# Antibody variants against diadenosine hexaphosphate hydrolase

The target is diadenosine hexaphosphate hydrolase from Thermus thermophilus.

Target sequence: MELGAGGVVFNAKREVLLLRDRMGFWVFPKGHPEPGESLEEAAVREVWEETGVRAEVLLPLYPTRYVNPKGVEREVHWFLMRGEGAPRLEEGMTGAGWFSPEEARALLAFPEDLGLLEVALERLPL

Starting antibody Fv, with VH and VL each numbered sequentially: VH: QVQLQQSGPRLVRPSQTLSLTCAISGDSITNRLYAWSWIRQSPSRGLEWLGRTFYVSEWLNDYAVSVKSRITVNPDTSRNQFTLQLNSVTPEDTALYYCARGPLGRNQGFNVFDYWGQGTLVTVSS VL: QSALTQPASVSGSPGQSITISCTGTSSVVEFPDLLSWYQQHPDKAPKVLLYEVSKRASGVSSRFSGSKSGNTASLTISGLQAEDQADYHCSSRAESEPVVFGGGTKLTVL

Predicted structure:
């Protein structure tokens, strides 16, 4: 079991931040926590490192679980966040941008992320 | 209804650049949910995906490893079309060339090329 | 040569069932749910039959079905008909490329 932390980040237009990973899948930004780092701290850091977006955590969401292509179980802890600015494309990523919820539903690669998007939208303050 | 219409020369001399154009009607080349690909087919190599261009927050490309050093796929938003340039061609580049539309996300079926051009047989010969 | 291996040809008689295999390397197996099948008649562009291993594209007969076991995907055509005579291609993702095709299988209906 590997732990991860990530962000479901919205801007003022209620668009969500997505990355296209090395394999071409559209996903939310996430990564591994570092020693001594809380999961919330890791999520904020990973969003910034992968996208250049400085995001503010609004509330925790629920963890998702999956088995990666190498057969390793992962548990990712998600945080609803707010952020702004054009994302930069980190070396190794193949796309980044802000997407309307309708666009995100069409692009997201994994069913777990689709469920997470809907819960995040319900909880996002107006 | 989406249609892809190809044009370009059918005979190219070795060492020159192969150049083809694909005009799109019924959709926009800036549709953020789709990518615009070139695929070729020959008796010896079968179907080969060559590369694609797509727009999200900027124009991006993916290229097949086998042609990456020689290929460029360029959009032309004003004419709603995209081009293939393949440099330094040899007789092994003789093939039937297709343009095609495919989704960027999994929701519409990854690796599903739903609209294809009519095909252009390009012969590389002296 | 291709990361996806298909038999060069298969044949069958009208009314029979036939199966066409598509076998990937370990790097292709990591994306098994992304496998598609295309049918191509002479002088025509390929047309998608199945995607995500077993999902039929709109308008495709239920005679076409797909399955996967280990590193091998299979397209099964039941109730073989003369118009099924065509080339069949599998497609998936490889580690370094978003789209790869198998070498193709020529189906002859006797």
């Amino acid at each position: 079991m590997e732990l991860g932390a990530g962000g479901v980040v919205f801007n003022a237009k209620r668009e969500v931040l997505l990355l296209r990973d090395r394999m071409g899948f559209w996903v939310f930004p996430k990564g591994h926590p570092e020693p001594g780092e809380s999961l919330e701290e890791a999520a904020v850091r990973e969003v910034w490192e992968e996208t250049g977006v400085r995001a503010e955590v609004l509330l925790p969401l629920y963890p998702t679980r999956y088995v990666n292509p190498k057969g390793v179980e992962r548990e990712v802890h998600w945080f609803l966040m707010r952020g702004e600015g054009a994302p930069r494309l980190e070396e190794g990523m193949t796309g980044a941008g802000w997407f309307s919820p309708e666009e995100a539903r069409a692009l997201l690669a994994f069913p777990e992320d689709l469920g997470l998007l809907e819960v995040a939208l319900e909880r996002l303050p107006l | 209804q989406v249609q892809l219409q190809q044009s370009g020369p059918r005979l190219v001399r070795p060492s020159q650049t192969l150049s083809l154009t694909c005009a799109i009607s019924g959709d926009s080349i800036t549709n953020r949910l789709y990518a615009w690909s070139w695929i070729r087919q020959s008796p010896s190599r079968g179907l080969e995906w060559l590369g694609r261009t797509f727009y999200v927050s900027e124009w991006l490309n993916d290229y097949a490893v086998s042609v990456k050093s020689r290929i460029t796929v360029n959009p032309d938003t004003s004419r709603n079309q995209f081009t293939l340039q393949l440099n330094s061609v040899t007789p092994e580049d003789t093939a039937l060339y297709y343009c095609a539309r495919g989704p960027l996300g999994r929701n519409q079926g990854f690796n599903v090329f739903d609209y294809w051009g009519q095909g252009t047989l390009v012969t590389v010969s002296s | 040569q291709s990361a996806l291996t298909q038999p060069a040809s298969v044949s069958g008689s009208p009314g029979q069932s036939i199966t066409i295999s598509c076998t990937g390397t370990s790097s292709v197996v990591e994306f098994p749910d992304l496998l598609s099948w295309y049918q191509q008649h002479p002088d025509k562009a390929p047309k998608v039959l199945l995607y995500e291993v077993s999902k039929r594209a709109s308008g495709v007969s239920s005679r076409f079905s797909g399955s996967k076991s280990g590193n091998t995907a299979s397209l099964t055509i039941s109730g073989l008909q003369a118009e099924d005579q065509a080339d069949y291609h599998c497609s998936s993702r490889a580690e370094s490329e978003p789209v790869v095709f198998g070498g193709g299988t020529k189906l002859t209906v006797l």

Every structure and outcome here is predicted, and nothing comes from a binding measurement.

## VH Arg32Lys + VL Arg93Leu

VH Arg32, in CDR-H1, hydrogen-bonds to the backbone of target Trp98, rests on Phe99 and forms a salt bridge with Glu103. VL Arg93, in CDR-L3, lies against target Met23 and hydrogen-bonds to its backbone.

With both swaps, the antibody is predicted to bind about as tightly as the start, which remains the working design. VH Lys32 loses only the salt bridge, and VL Leu93 only the hydrogen bond. New bonds from VH Asn107 to the target backbone may compensate.

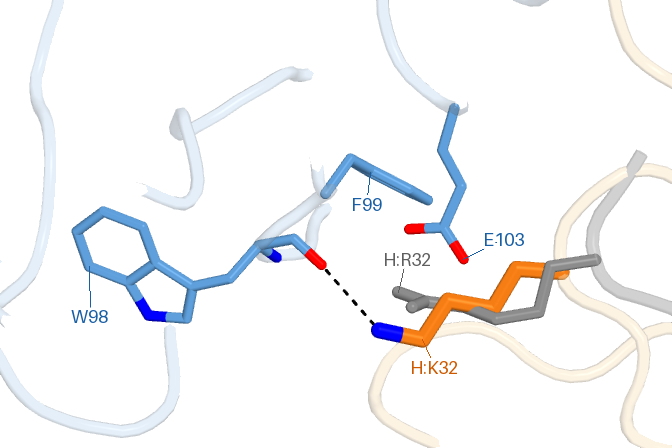
VH Arg32Lys beside target Trp98, Phe99 and Glu103, with the old side chain gray, the new one orange and target residues blue. Only one of the repeated predictions is pictured each time, with dashes for its possible hydrogen bonds; the text goes by what most predictions agree on, which may be fewer bonds.

## VH Arg32Phe

An aromatic ring replaces the arginine that spans target Trp98, Phe99 and Glu103.

From what the model says, this swap likely diminishes binding greatly. No reliable bound arrangement emerges, plausibly because a rigid ring can supply neither the hydrogen bond nor the charge.

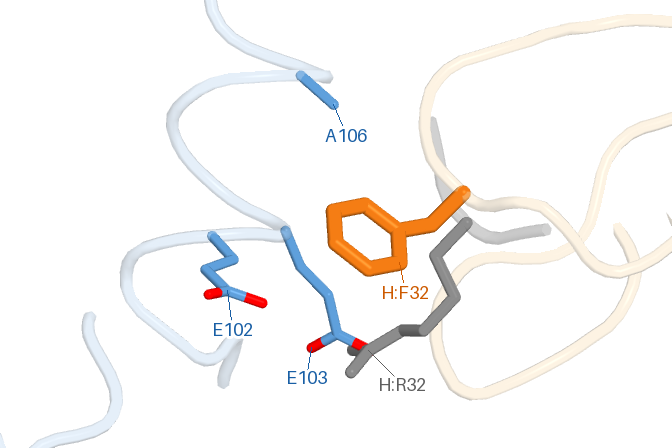
VH Arg32Phe near target Glu102, Glu103 and Ala106, with the old binder overlaid on the new pose.

## VL Glu95Phe

VL Glu95, in CDR-L3, only grazes target Met23.

According to the structural model, phenylalanine here sharply decreases binding. The ring touches target Met23 and Pro69, so the contacts alone do not explain the loss.

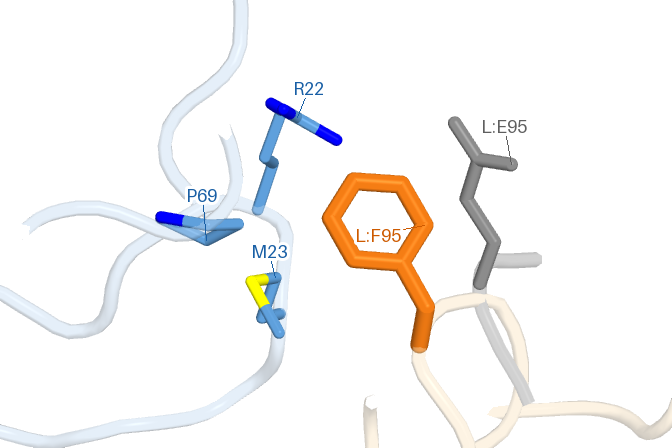
VL Glu95Phe with target Arg22, Met23 and Pro69.

## VH Asn107Lys + VL Ser96Asp

VH Asn107, in CDR-H3, sits against target Ala106, a helix residue. VL Ser96, in CDR-L3, has no lasting contact with the target.

In silico, this variant's affinity improves, and both swaps enter the working design. VH Lys107 stays against target Ala106 and adds a backbone-to-backbone hydrogen bond with it, while VH Phe110 meets target Gly24. VL Asp96 still has no steady partner. A better-seated CDR-H3 is a plausible reason, but neither swap can be credited alone.

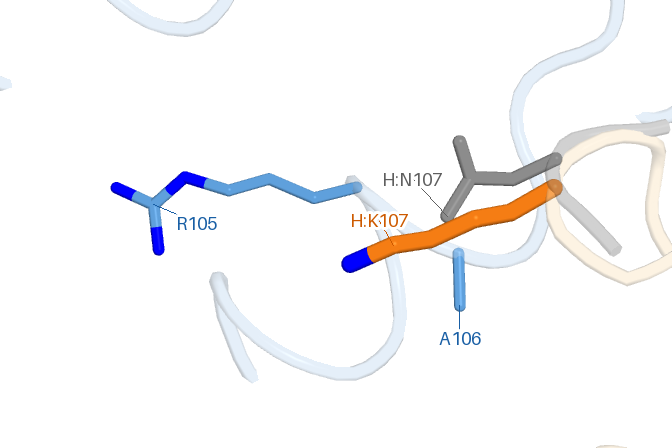
VH Asn107Lys with target Arg105 and Ala106.

## VH Gln108Leu

The next CDR-H3 residue, VH Gln108, just brushes target Ala106.

Predicted binding improves after the swap to leucine, which is carried forward. The leucine makes no persistent target contact, and VH Phe110 leaves target Gly24. The contacts do not account for the gain, which might come from the loop's own shape.

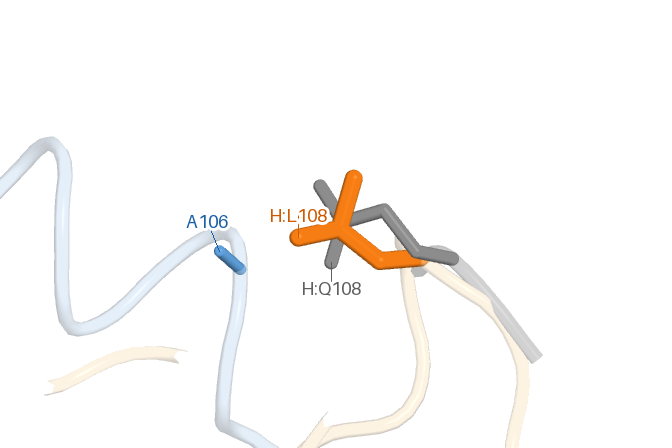
VH Gln108Leu with target Ala106.

## VH Lys107Glu + VL Phe31Tyr

VH Lys107 holds target Ala106 through packing and a backbone hydrogen bond. VL Phe31, in CDR-L1, rests on target Met23 and Phe25.

The pair gives a binder predicted to be about as tight as the working design, so neither swap is kept. VH Glu107 preserves the Ala106 contacts and adds a hydrogen bond there. VL Tyr31 shifts to target Phe110 and hydrogen-bonds to Glu112. A backbone bond may care little about side-chain charge, although the two swaps could also offset each other.

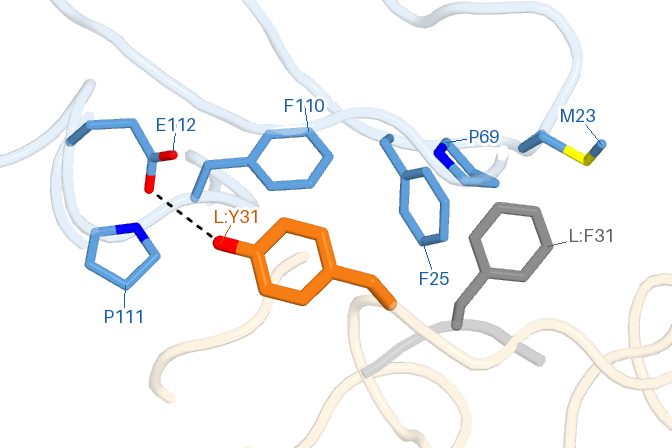
VL Phe31Tyr with target Met23, Phe25, Phe110 and Glu112.

## VH Val56Phe

VH Val56, in CDR-H2, nestles against target Trp26 and Phe99, two aromatic strand residues.

The model suggests that phenylalanine weakens binding severely, and it cannot place the antibody with confidence. The ring is hydrophobic like valine, but probably too large for the space.

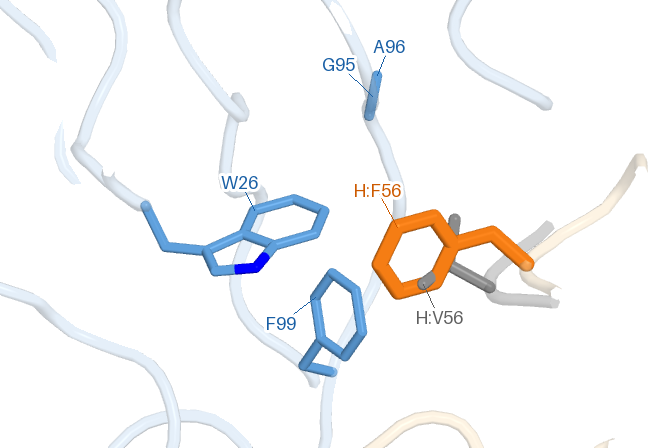
VH Val56Phe with target Trp26, Gly95, Ala96 and Phe99.

## VH Arg52Glu

VH Arg52, in CDR-H2, puts a positive charge near the likewise positive target Arg20.

In the structural model, reversing that charge slightly decreases binding. VH Glu52 forms a salt bridge with Arg20, but framework residue VH Asp62 loses its own. VH Arg106 also loses a backbone bond to target Ala106 and its packing against Ala109. The swap seems to trade one bridge for another at some cost to CDR-H3.

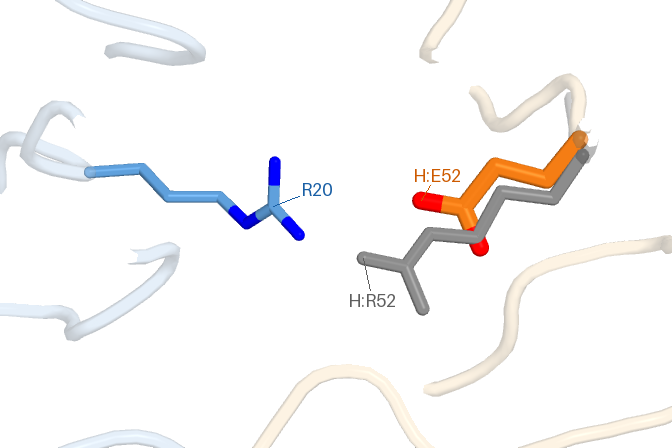
VH Arg52Glu with target Arg20.

## VH Phe54Asp

The ring of VH Phe54, also in CDR-H2, lies against target Arg20.

Computed affinity declines steeply with aspartate here. Again a new salt bridge to Arg20 appears while the one from VH Asp62 vanishes. VH Leu33 and Arg106 also lose contacts with target Ala106, despite new packing elsewhere. Arginine's flat charged group pairs well with aromatic rings, and that contact is probably worth more than a relocated bridge.

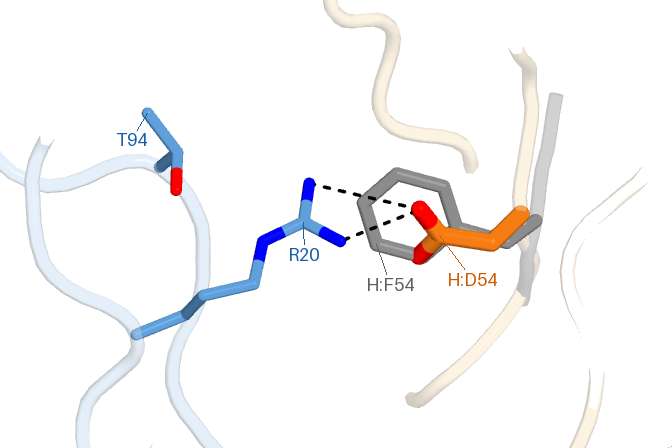
VH Phe54Asp with target Arg20 and Thr94.

## VH Val56Tyr

Tyrosine replaces the valine that touches target Trp26 and Phe99.

Predicted binding deteriorates badly after this swap, leaving no trustworthy pose. The hydroxyl is all that distinguishes tyrosine from phenylalanine, so their shared bulk is the likely problem.

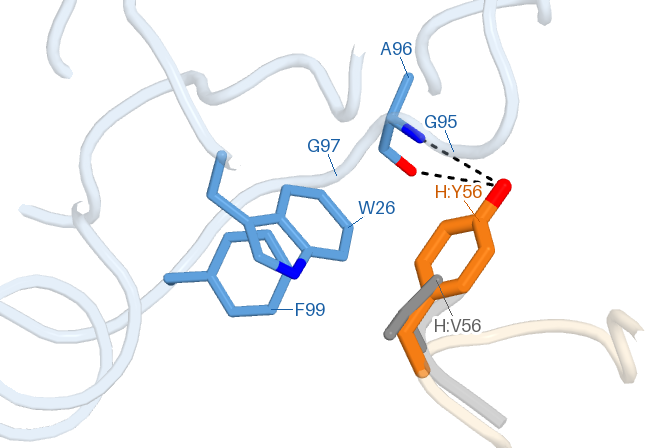
VH Val56Tyr with target Trp26, Gly95, Ala96, Gly97 and Phe99.

## VH Arg32Ser

A short polar side chain replaces the arginine reaching target Trp98, Phe99 and Glu103.

The resulting antibody is expected to be a far looser binder than the working design. Serine makes only a hydrogen bond to Glu103, and neighboring VH Leu33 comes off target Glu103, Ala106 and Leu107, though CDR-L1 gains contacts. The long side chain appears to help hold CDR-H1 against the helix.

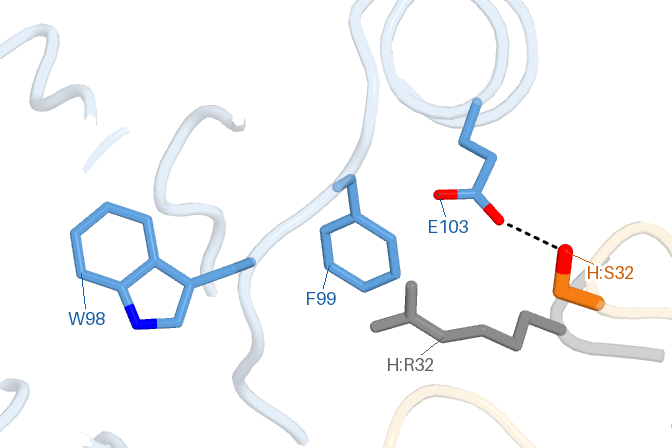
VH Arg32Ser with target Trp98, Phe99 and Glu103.

## VH Leu104Trp

VH Leu104, in CDR-H3, hydrogen-bonds through its own backbone to target Trp26.

Going by the model, tryptophan here likely causes a large loss of binding. The complex has no dependable geometry, perhaps because the bulky indole cannot fit while the backbone stays in place.

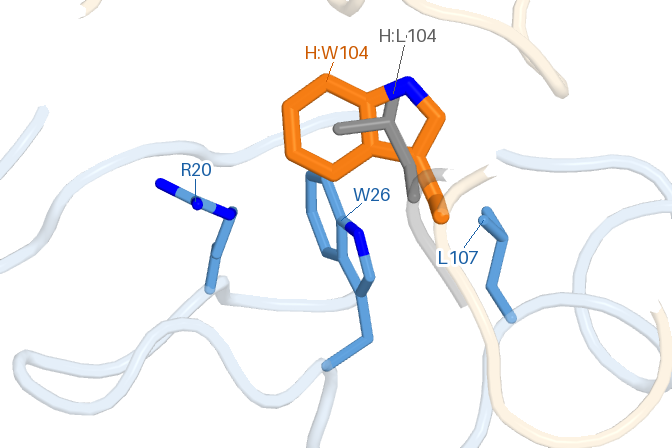
VH Leu104Trp with target Arg20, Trp26 and Leu107.

## VH Leu104Phe

The same leucine, with its backbone bond to target Trp26, now becomes phenylalanine.

According to the structural model, binding decreases greatly. The ring contacts target Trp26 and Leu107, but the hydrogen bond is gone. VH Phe54 leaves target Arg20, and VH Arg106 loses its bonds to target Ala106 and Ala109. Making room for a ring seems to displace both CDR-H2 and CDR-H3.

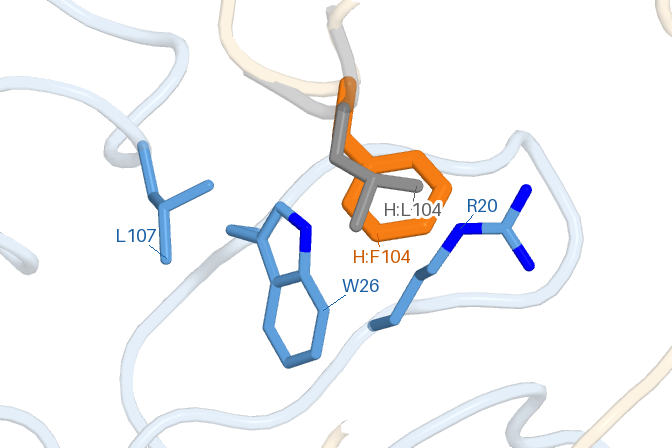
VH Leu104Phe with target Arg20, Trp26 and Leu107.

## VH Arg106Met

VH Arg106, in CDR-H3, shares a backbone hydrogen bond with target Ala106. It also leans on target Ala109 and bonds to that residue's backbone.

In silico, affinity improves slightly, and methionine joins the working design. It keeps the Ala106 bond, gives up the Ala109 bond and lies across target Leu108 and Ala109. VH Phe110 regains target Gly24, while VL Phe31 leaves target Met23 and Phe25. A flexible, uncharged side chain probably suits the nonpolar leucine and alanine a little better.

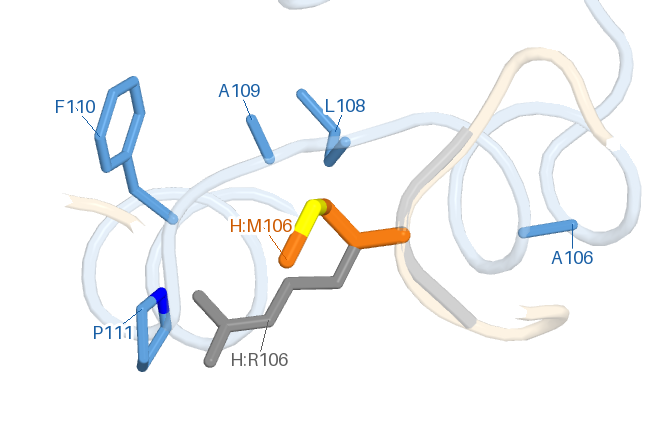
VH Arg106Met with target Ala106, Leu108, Ala109, Phe110 and Pro111.

## VH Phe110Tyr

VH Phe110, in CDR-H3, covers target Gly24 and Phe25.

Predicted binding remains comparable with tyrosine, so phenylalanine stays. Tyrosine keeps Phe25, loses Gly24 and hydrogen-bonds to the backbone of target Met23, while VL Phe31 returns to target Met23 and Phe25. The gains may merely repay the lost packing and the cost of taking a hydroxyl out of water.

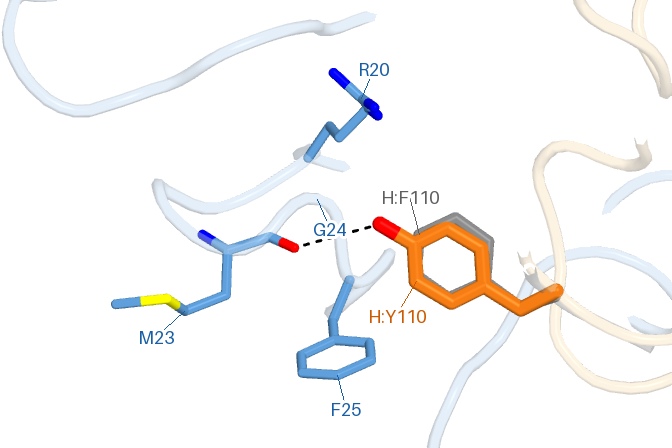
VH Phe110Tyr with target Arg20, Met23, Gly24 and Phe25.

## VH Arg32Val

Short, branched valine replaces the arginine that engages target Trp98, Phe99 and Glu103.

This variant is predicted to bind much more loosely than the working design, with no convincing docked position. Like serine, valine lacks reach, and like phenylalanine it has no polar group; both shortcomings probably matter.

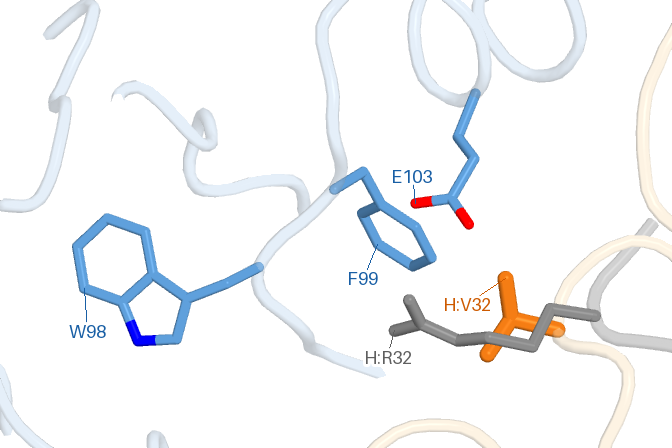
VH Arg32Val with target Trp98, Phe99 and Glu103.

## VH Arg52Glu + VH Glu58Leu

Both positions lie in CDR-H2. VH Arg52 sits near target Arg20, and VH Glu58 skims target Leu89.

From what the model says, the pair likely diminishes binding a great deal, and it is not kept. VH Glu52 bridges to target Arg20, while VH Leu58 hardly reaches target Ala96. VH Met106 and Lys107 lose their backbone bonds to target Ala106, and VH Leu33 leaves target Glu103. Arg52Glu alone costs little, which points to Glu58Leu or the combination, although that single swap was made on a working design without VH Met106.

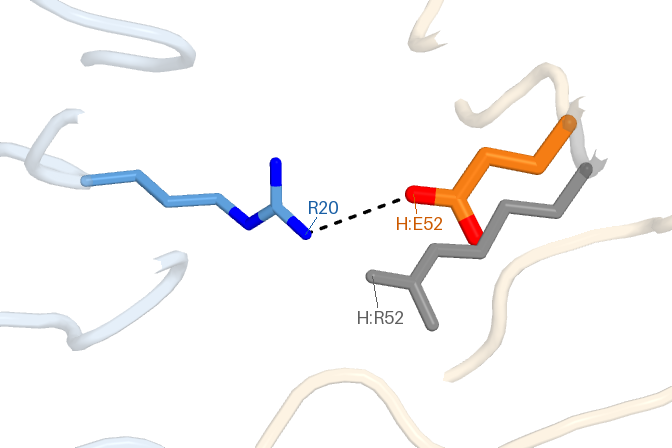
VH Arg52Glu, in the paired variant, with target Arg20.

## The final design

The best design carries VH Arg106Met + VH Asn107Lys + VH Gln108Leu + VL Ser96Asp. It is predicted to bind far better than the start, with a confidently modeled interface.

Final sequence: VH: QVQLQQSGPRLVRPSQTLSLTCAISGDSITNRLYAWSWIRQSPSRGLEWLGRTFYVSEWLNDYAVSVKSRITVNPDTSRNQFTLQLNSVTPEDTALYYCARGPLGMKLGFNVFDYWGQGTLVTVSS VL: QSALTQPASVSGSPGQSITISCTGTSSVVEFPDLLSWYQQHPDKAPKVLLYEVSKRASGVSSRFSGSKSGNTASLTISGLQAEDQADYHCSSRAEDEPVVFGGGTKLTVL

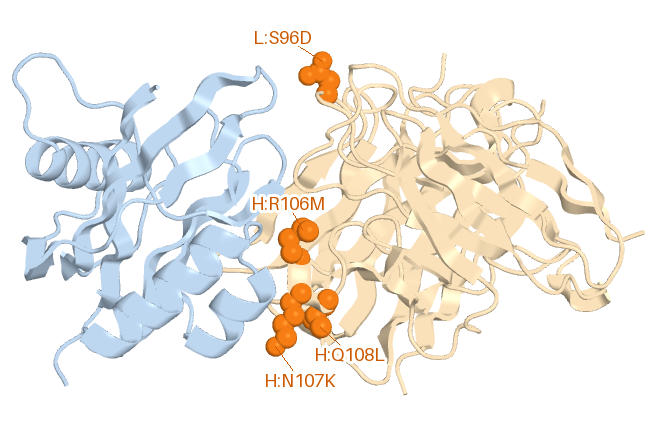
The whole final complex, with the target pale blue, the binder pale orange and side chains that differ from the start as orange spheres.

## What this target wants from a binder

In CDR-H1, the predictions favor a long, positive side chain at VH 32, reaching target Trp98, Phe99 and Glu103, with VH Leu33 against the helix. Lysine appears tolerable at VH 32, though seen only alongside another swap; phenylalanine, serine and valine fare poorly.

In CDR-H2, they favor compact valine at VH 56 against target Trp26 and Phe99, and an aromatic ring at VH 54 against target Arg20. That arginine already pairs with VH Asp62, and acids added nearby take over the bridge without benefit.

In CDR-H3, they favor leucine at VH 104, with its backbone bond to target Trp26, and backbone bonds from VH 106 and 107 to target Ala106. Methionine has a slight edge over arginine at VH 106, and leucine helps at VH 108 without steady contact. Phenylalanine or tyrosine serves at VH 110, which joins CDR-L1 and CDR-L3 in covering target Met23 to Phe25.

The predictions argue against aromatic bulk at VH 56, VH 104 and VL 95, and against new contacts that loosen the hold on the target helix around Ala106.